Biochemist: The target is a chemoreceptor zinc-binding domain-containing protein from Pseudomonadota.

Target sequence: MGILSWLHRITAGEENVGSATFGAGEENLHGLNMKQAIDAHIAWKARLAAQLSGADSETLEVGVVASDDRCELGKWIHGEGKKRCGHLPEFAELLRNHAQFHLNAGNVLLAAHNDGNEAAVKMLHGPEYRKGSDTVQLSLVRLYAKSRDI

Starting binder: NKKRLIKEQVMLAIDQEIRIFDALDGESDEEKQMKIILKALREVVKEQPDPETVKEVYKALRDFRAAEGIDWKDYLKELRRLLRRLRRRRR

Co-folded model of the target and the binder:
Amino acid sequence: MGILSWLHRITAGEENVGSATFGAGEENLHGLNMKQAIDAHIAWKARLAAQLSGADSETLEVGVVASDDRCELGKWIHGEGKKRCGHLPEFAELLRNHAQFHLNAGNVLLAAHNDGNEAAVKMLHGPEYRKGSDTVQLSLVRLYAKSRDI
Amino acid sequence: NKKRLIKEQVMLAIDQEIRIFDALDGESDEEKQMKIILKALREVVKEQPDPETVKEVYKALRDFRAAEGIDWKDYLKELRRLLRRLRRRRR
């Protein structure tokens, strides 16, 4: 199943489609490896969960996690992505949704500080975090689809 | 503590929204006004760091970002309304 087929199924409202998948030749968007970018953002959930459970010695800070310009996707968005795609409405959507994802991740850590790890874990597995994660994936693939039409 | 962390998150959220409008090409009147309002809200949060003010600003930013179908002219109106309300409270 290719990424454009995945996009069509999600847009059509199909259930149980799963995460974005890539066929041959579908991983590059103007120098960005889309699969790696998506996998890195999916992995944030496991990183946060490990810190909240005490299983990982890594100490993630709210301001670092919430910043949208430190990851590879964020660097691309604020650099080459803006140059190549900045005129597209789909780029503005990706920029906003990616920033919101990082704020959502920061909010999980903020909840841990304010309300305890149990509240943070509930938030991490809640609908707002899931929606933020899903919309980054969807926004990136929509931008890819639009860039092919040009 | 909790108050400092909440303020830091709200300031970051405002700064990220400003960067979004800075990254968009084209300087429509609405985009210029949005940046002005966001910078003013940023200053209010710096000057009035009480928890109620900070939470109000954060809620406004989050509610707009979560709502589908709202054009950003409506977003600008809501933020302008909020800014006026917060400035009256400053006394």

Structural biologist: All the structures and binding effects here are computed, not measured.

Biochemist: In the binder's first helix, Q9 touches target V62 and L110 and hydrogen-bonds to N107 and the L103 backbone. Any binding benefit from Q9R?

Structural biologist: None, it's a predicted liability. No reliable binding pose emerges, perhaps because a long, charged side chain suits this largely nonpolar patch poorly.

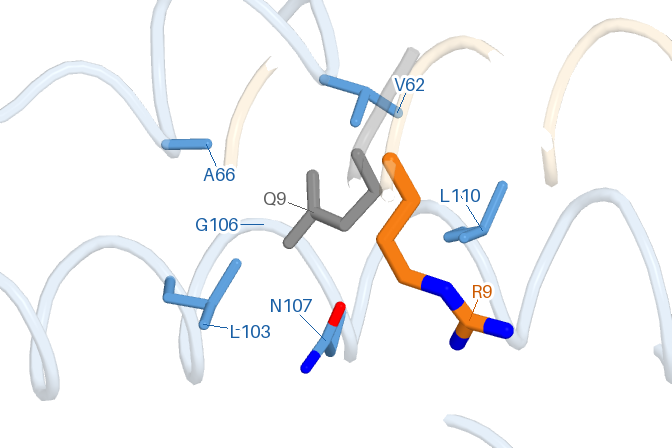
Q9R beside target V62, L103, N107 and L110, with the old side chain gray, the new one orange and target residues blue. Only one of the repeated predictions is pictured each time, with dashes for its possible hydrogen bonds; the text goes by what most predictions agree on, which may be fewer bonds.

Biochemist: Binder P51, in helix 3, makes no lasting target contact. With P51K, would the complex be more or less stable?

Structural biologist: About equally stable, by prediction. Lysine doesn't engage the target either, and a salt bridge from binder D25 to target K82 disappears without evident cost.

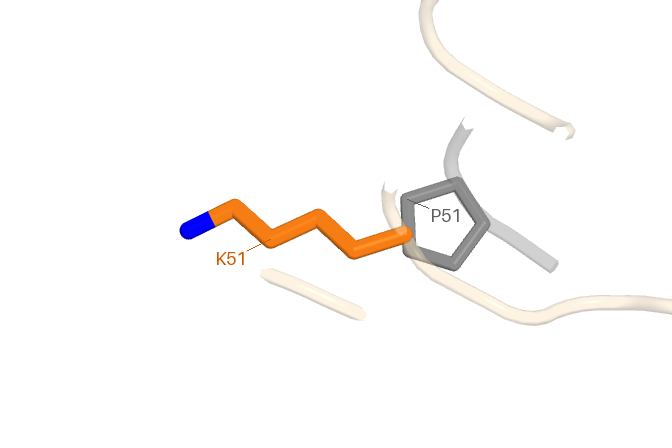
P51K, with no target residue near enough to show.

Biochemist: F64, in the same helix, also lacks a steady contact. After F64L, does the binder bind more or less avidly?

Structural biologist: Apparently neither; modelled binding looks unchanged. Leucine likewise stays out of the interface.

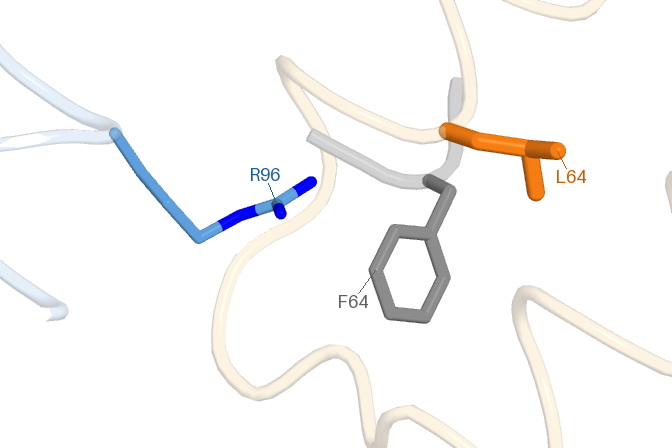
F64L with target R96.

Biochemist: E17, in helix 1, has no consistent target partner. Does E17Q make the binder less sticky?

Structural biologist: No, it's predicted to be about as sticky. Glutamine finds no partner, and again losing the D25 bridge seems harmless.

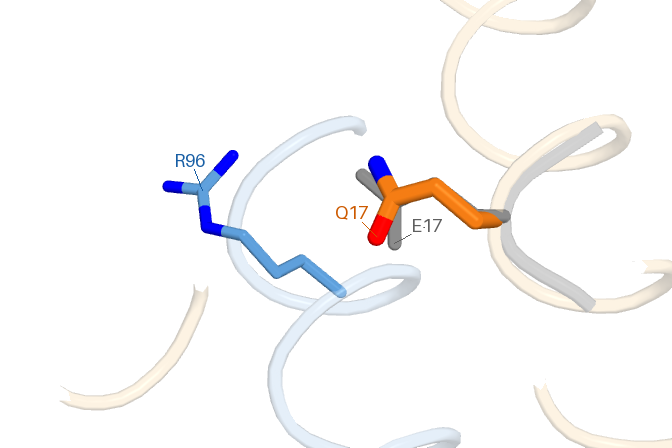
E17Q with target R96.

Biochemist: Binder L12 rests on target A66, A23 on K82, and Y58 packs against and hydrogen-bonds to N107. What are L12K, A23F and Y58W together likely to do to binding?

Structural biologist: Likely diminish it, and the prediction yields no dependable pose. The added charge or either bulky ring could be responsible; this variant can't separate them.

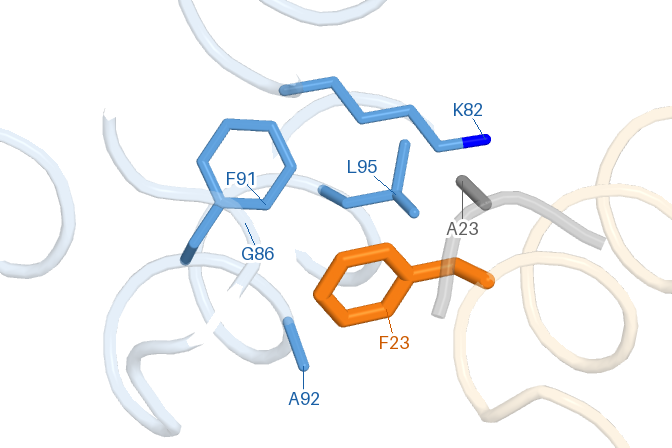
A23F with target K82, F91, A92 and L95.

Biochemist: The parent still has Q9, touching target V62, L103, N107 and L110. Any benefit from Q9Y?

Structural biologist: Yes, a predicted benefit, so this becomes the parent. Tyrosine keeps the hydrogen bond to the L103 backbone and packs against V62, A66, L103, N107 and L110. Its broad ring probably covers this patch better while retaining a polar tip. Elsewhere, binder L12, Q16 and R19 gain packing on target S67, D68 and H78 respectively, though the D25 bridge and L24's contact with target A92 go.

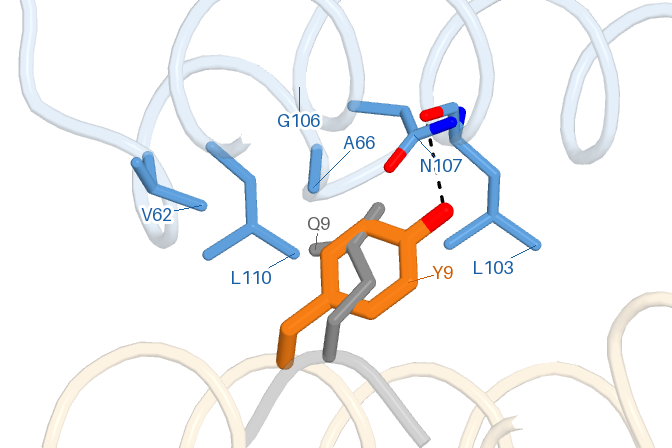
Q9Y among target V62, A66, L103, N107 and L110.

Biochemist: In this parent, A23 at the end of helix 1 only grazes target G86 and L95. With A23I, would the complex be more or less stable?

Structural biologist: More stable in the model, and we keep it. Isoleucine reaches target H78, K82 and L95, plausibly filling nonpolar space that alanine leaves empty. Binder I6 gains contact with target N114, and Q16 shifts its hydrogen bond from the target backbone at A66 to D68.

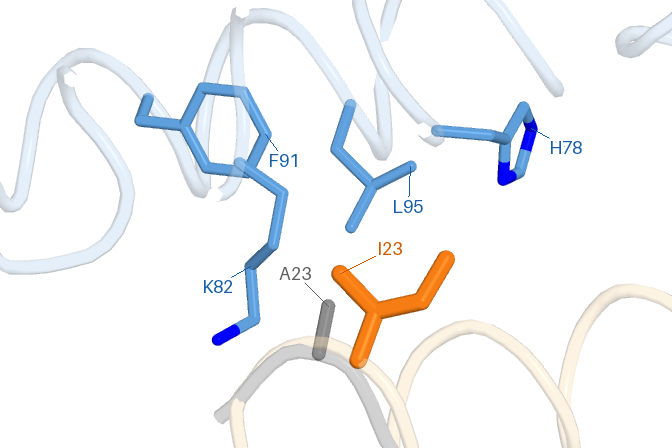
A23I with target H78, K82, F91 and L95.

Biochemist: Binder A13 sits against target L103. After A13L, is binding more or less avid?

Structural biologist: Much less avid, the prediction suggests. Leucine still touches L103, but I6 loses target N114 and Q16's hydrogen bond reverts to A66. I suspect there is little room here, so extra bulk displaces the helix.

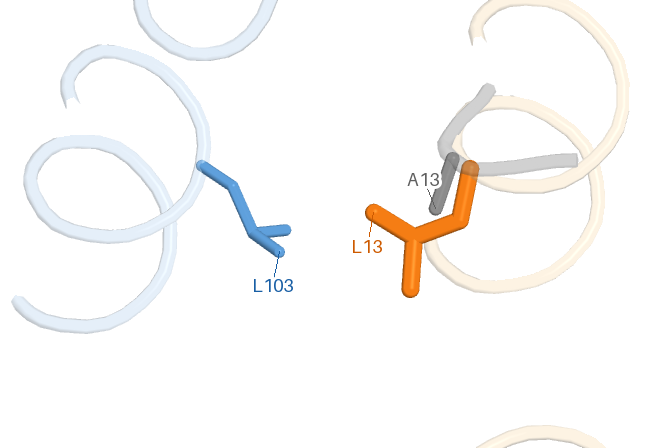
A13L against target L103.

Biochemist: Binder R19 forms salt bridges with target D68 and D69 and touches H78. I20 lies on L95 and R96, and L24 on A92 and L95. Do R19H, I20V and L24K together make the binder less sticky?

Structural biologist: Yes, it's predicted to be less sticky. H19 hydrogen-bonds to target H78 and touches L95, but the salt bridges vanish. V20 keeps isoleucine's partners, while K24 holds on to nothing. Lost charge pairing and lost nonpolar packing are both plausible causes, though neither is isolated.

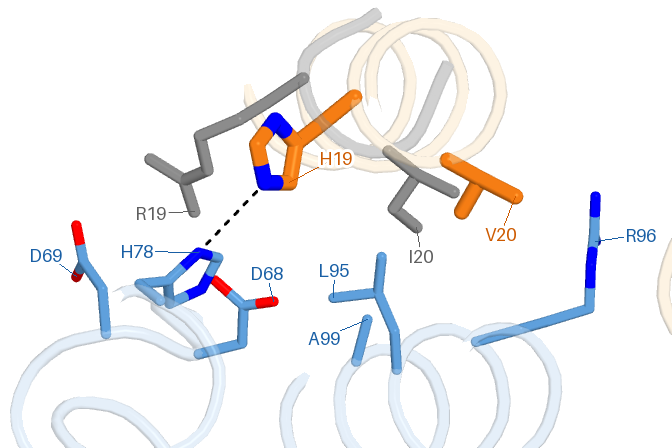
R19H and I20V with target D68, D69, H78, L95 and R96.

Biochemist: On binder helix 3, Y58 now just brushes target N107, R62 has no steady partner, and R65 lies against Q100 and L103. What are Y58H, R62S and R65F likely to do?

Structural biologist: Likely enhance binding, by the model, and all three carry forward. H58 and S62 both hydrogen-bond to target N107, as binder Y9 now does, and H58 touches L110. F65 packs on L103, and its backbone hydrogen-bonds to N104. Shorter polar groups may suit the N107 amide, and a ring the nonpolar L103, but the credit belongs to the set. The gain comes despite lost salt bridges from binder E17 to target R96 and from R19 to D69.

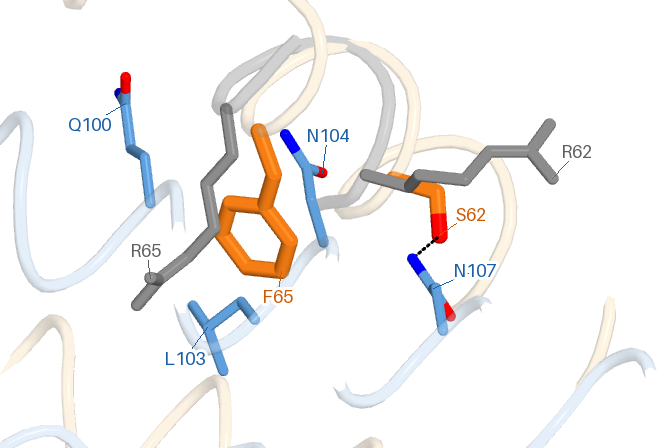
R65F and R62S with target Q100, L103, N104 and N107, the old binder superimposed on the new pose.

Biochemist: Binder Q33, in helix 2, has no lasting target contact. Any benefit from Q33M?

Structural biologist: No predicted benefit, no harm. Methionine stays clear of the target too, so the parent stands.

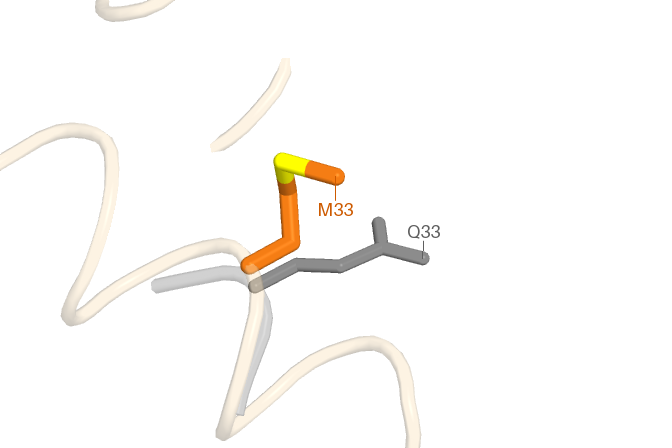
Q33M, with no target residue within drawing range.

Biochemist: Binder I23 currently contacts target K82 and L95. With I23H, would the complex be more or less stable?

Structural biologist: Less stable, as computed. Histidine touches the same residues, so the contacts alone don't explain it. A flat, polar ring may fit against leucine and lysine's hydrocarbon stem less well than isoleucine does.

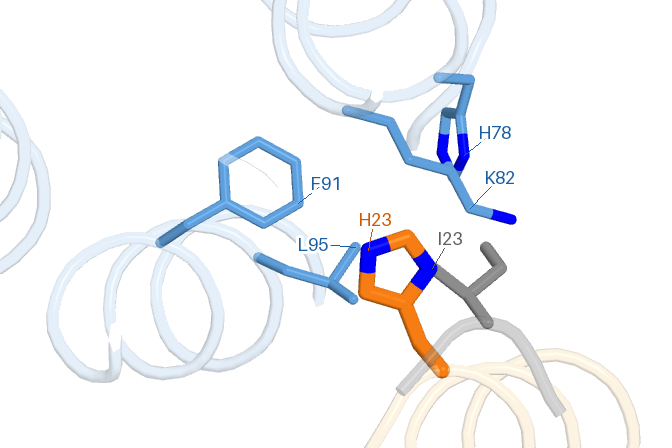
I23H with target H78, K82, F91 and L95.

Biochemist: Binder Y9 now touches target V62, A66, L103, G106, N107 and L110, hydrogen-bonding to N107 and the L103 backbone. After Y9M, is binding more or less avid?

Structural biologist: Far less avid in the prediction. Methionine still reaches A66, L103, G106 and L110, but loses V62, N107 and the hydrogen bonds. Binder S62 also lets go of N107, while E17 regains its bridge to target R96. Hydrophobicity alone seems insufficient: the site apparently favors a ring combined with hydrogen bonding.

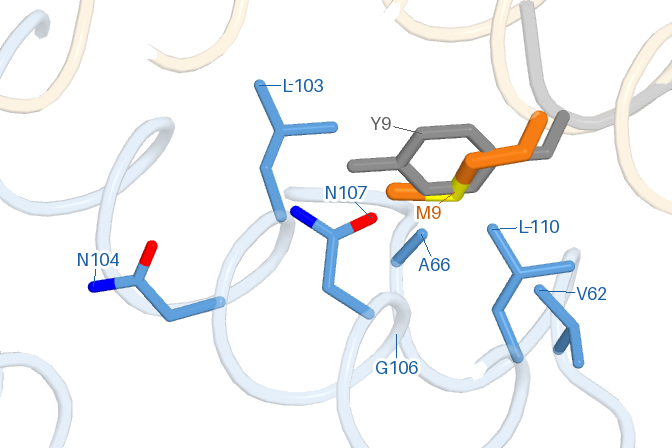
Y9M among target V62, A66, L103, G106, N107 and L110.

Biochemist: I70, in a binder loop, skims target Q100. Does I70V make the binder less sticky?

Structural biologist: No, predicted stickiness is about equal. Valine makes no steady contact, so that glancing touch probably contributes little.

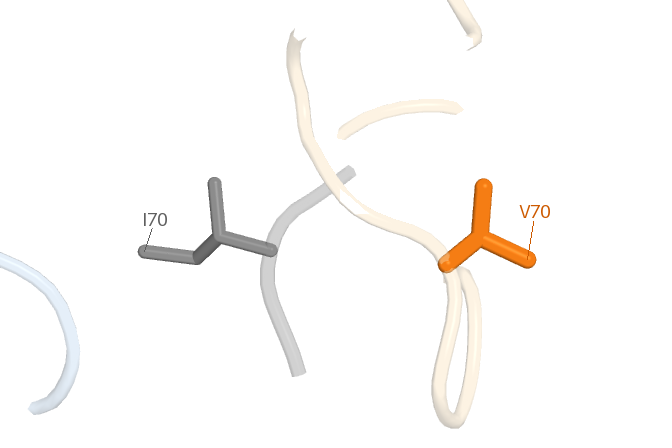
I70V, with the old binder overlaid on the new pose and no target residue close enough to draw.

Biochemist: Binder E27 in a loop, I36 in helix 2 and E78 in helix 4 all lack steady target contacts. What are E27V, I36L and E78A likely to do?

Structural biologist: Likely nothing to predicted binding. None of the replacements engages the target, and the parent stays.

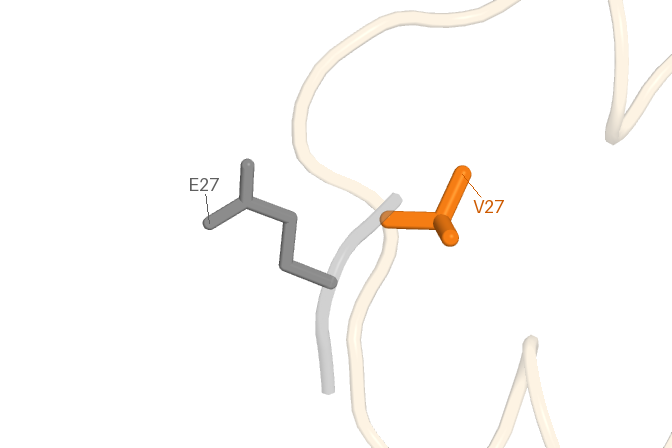
E27V, with the old binder overlaid on the new pose and no target residue near enough to show.

Biochemist: Which design is best overall?

Structural biologist: The one carrying Q9Y, A23I, Y58H, R62S and R65F. Its modelled interface is confident, and it is predicted to bind far better than the starting binder.

Final binder: NKKRLIKEYVMLAIDQEIRIFDILDGESDEEKQMKIILKALREVVKEQPDPETVKEVHKALSDFFAAEGIDWKDYLKELRRLLRRLRRRRR

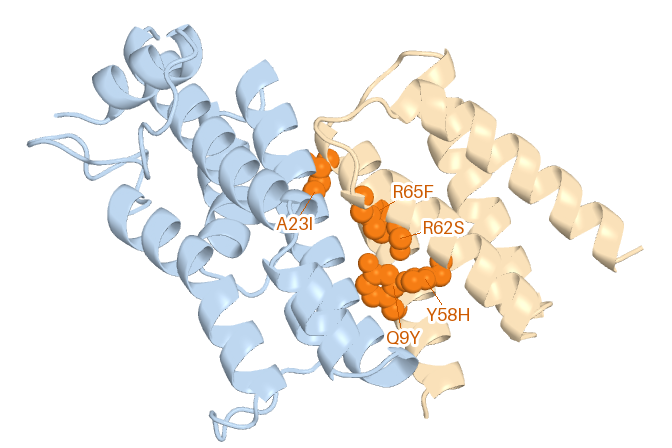
The whole final complex, with the target pale blue, the binder pale orange and side chains changed from the start as orange spheres.

Biochemist: So what does this target want from a binder?

Structural biologist: The predictions favor close nonpolar packing along helix 1, supported by hydrogen bonds. They favor tyrosine at binder position 9, covering target V62, A66, L103 and L110 while bonding to N107 and the L103 backbone. Position 13 does better small, as alanine against L103, and position 23 with branched, nonpolar isoleucine against K82 and L95.

The best model also keeps binder Q16 bonded to the target backbone, R19 paired with target D68, and I20 and L24 on target L95 and R96, though none is tested alone. On helix 3, the favored combination is polar H58 and S62 around target N107, with aromatic F65 on L103.

Avoid arginine or methionine at binder position 9, leucine's bulk at 13, histidine at 23, and the combinations L12K/A23F/Y58W and R19H/I20V/L24K. The edits tried outside the interface leave predicted binding about the same.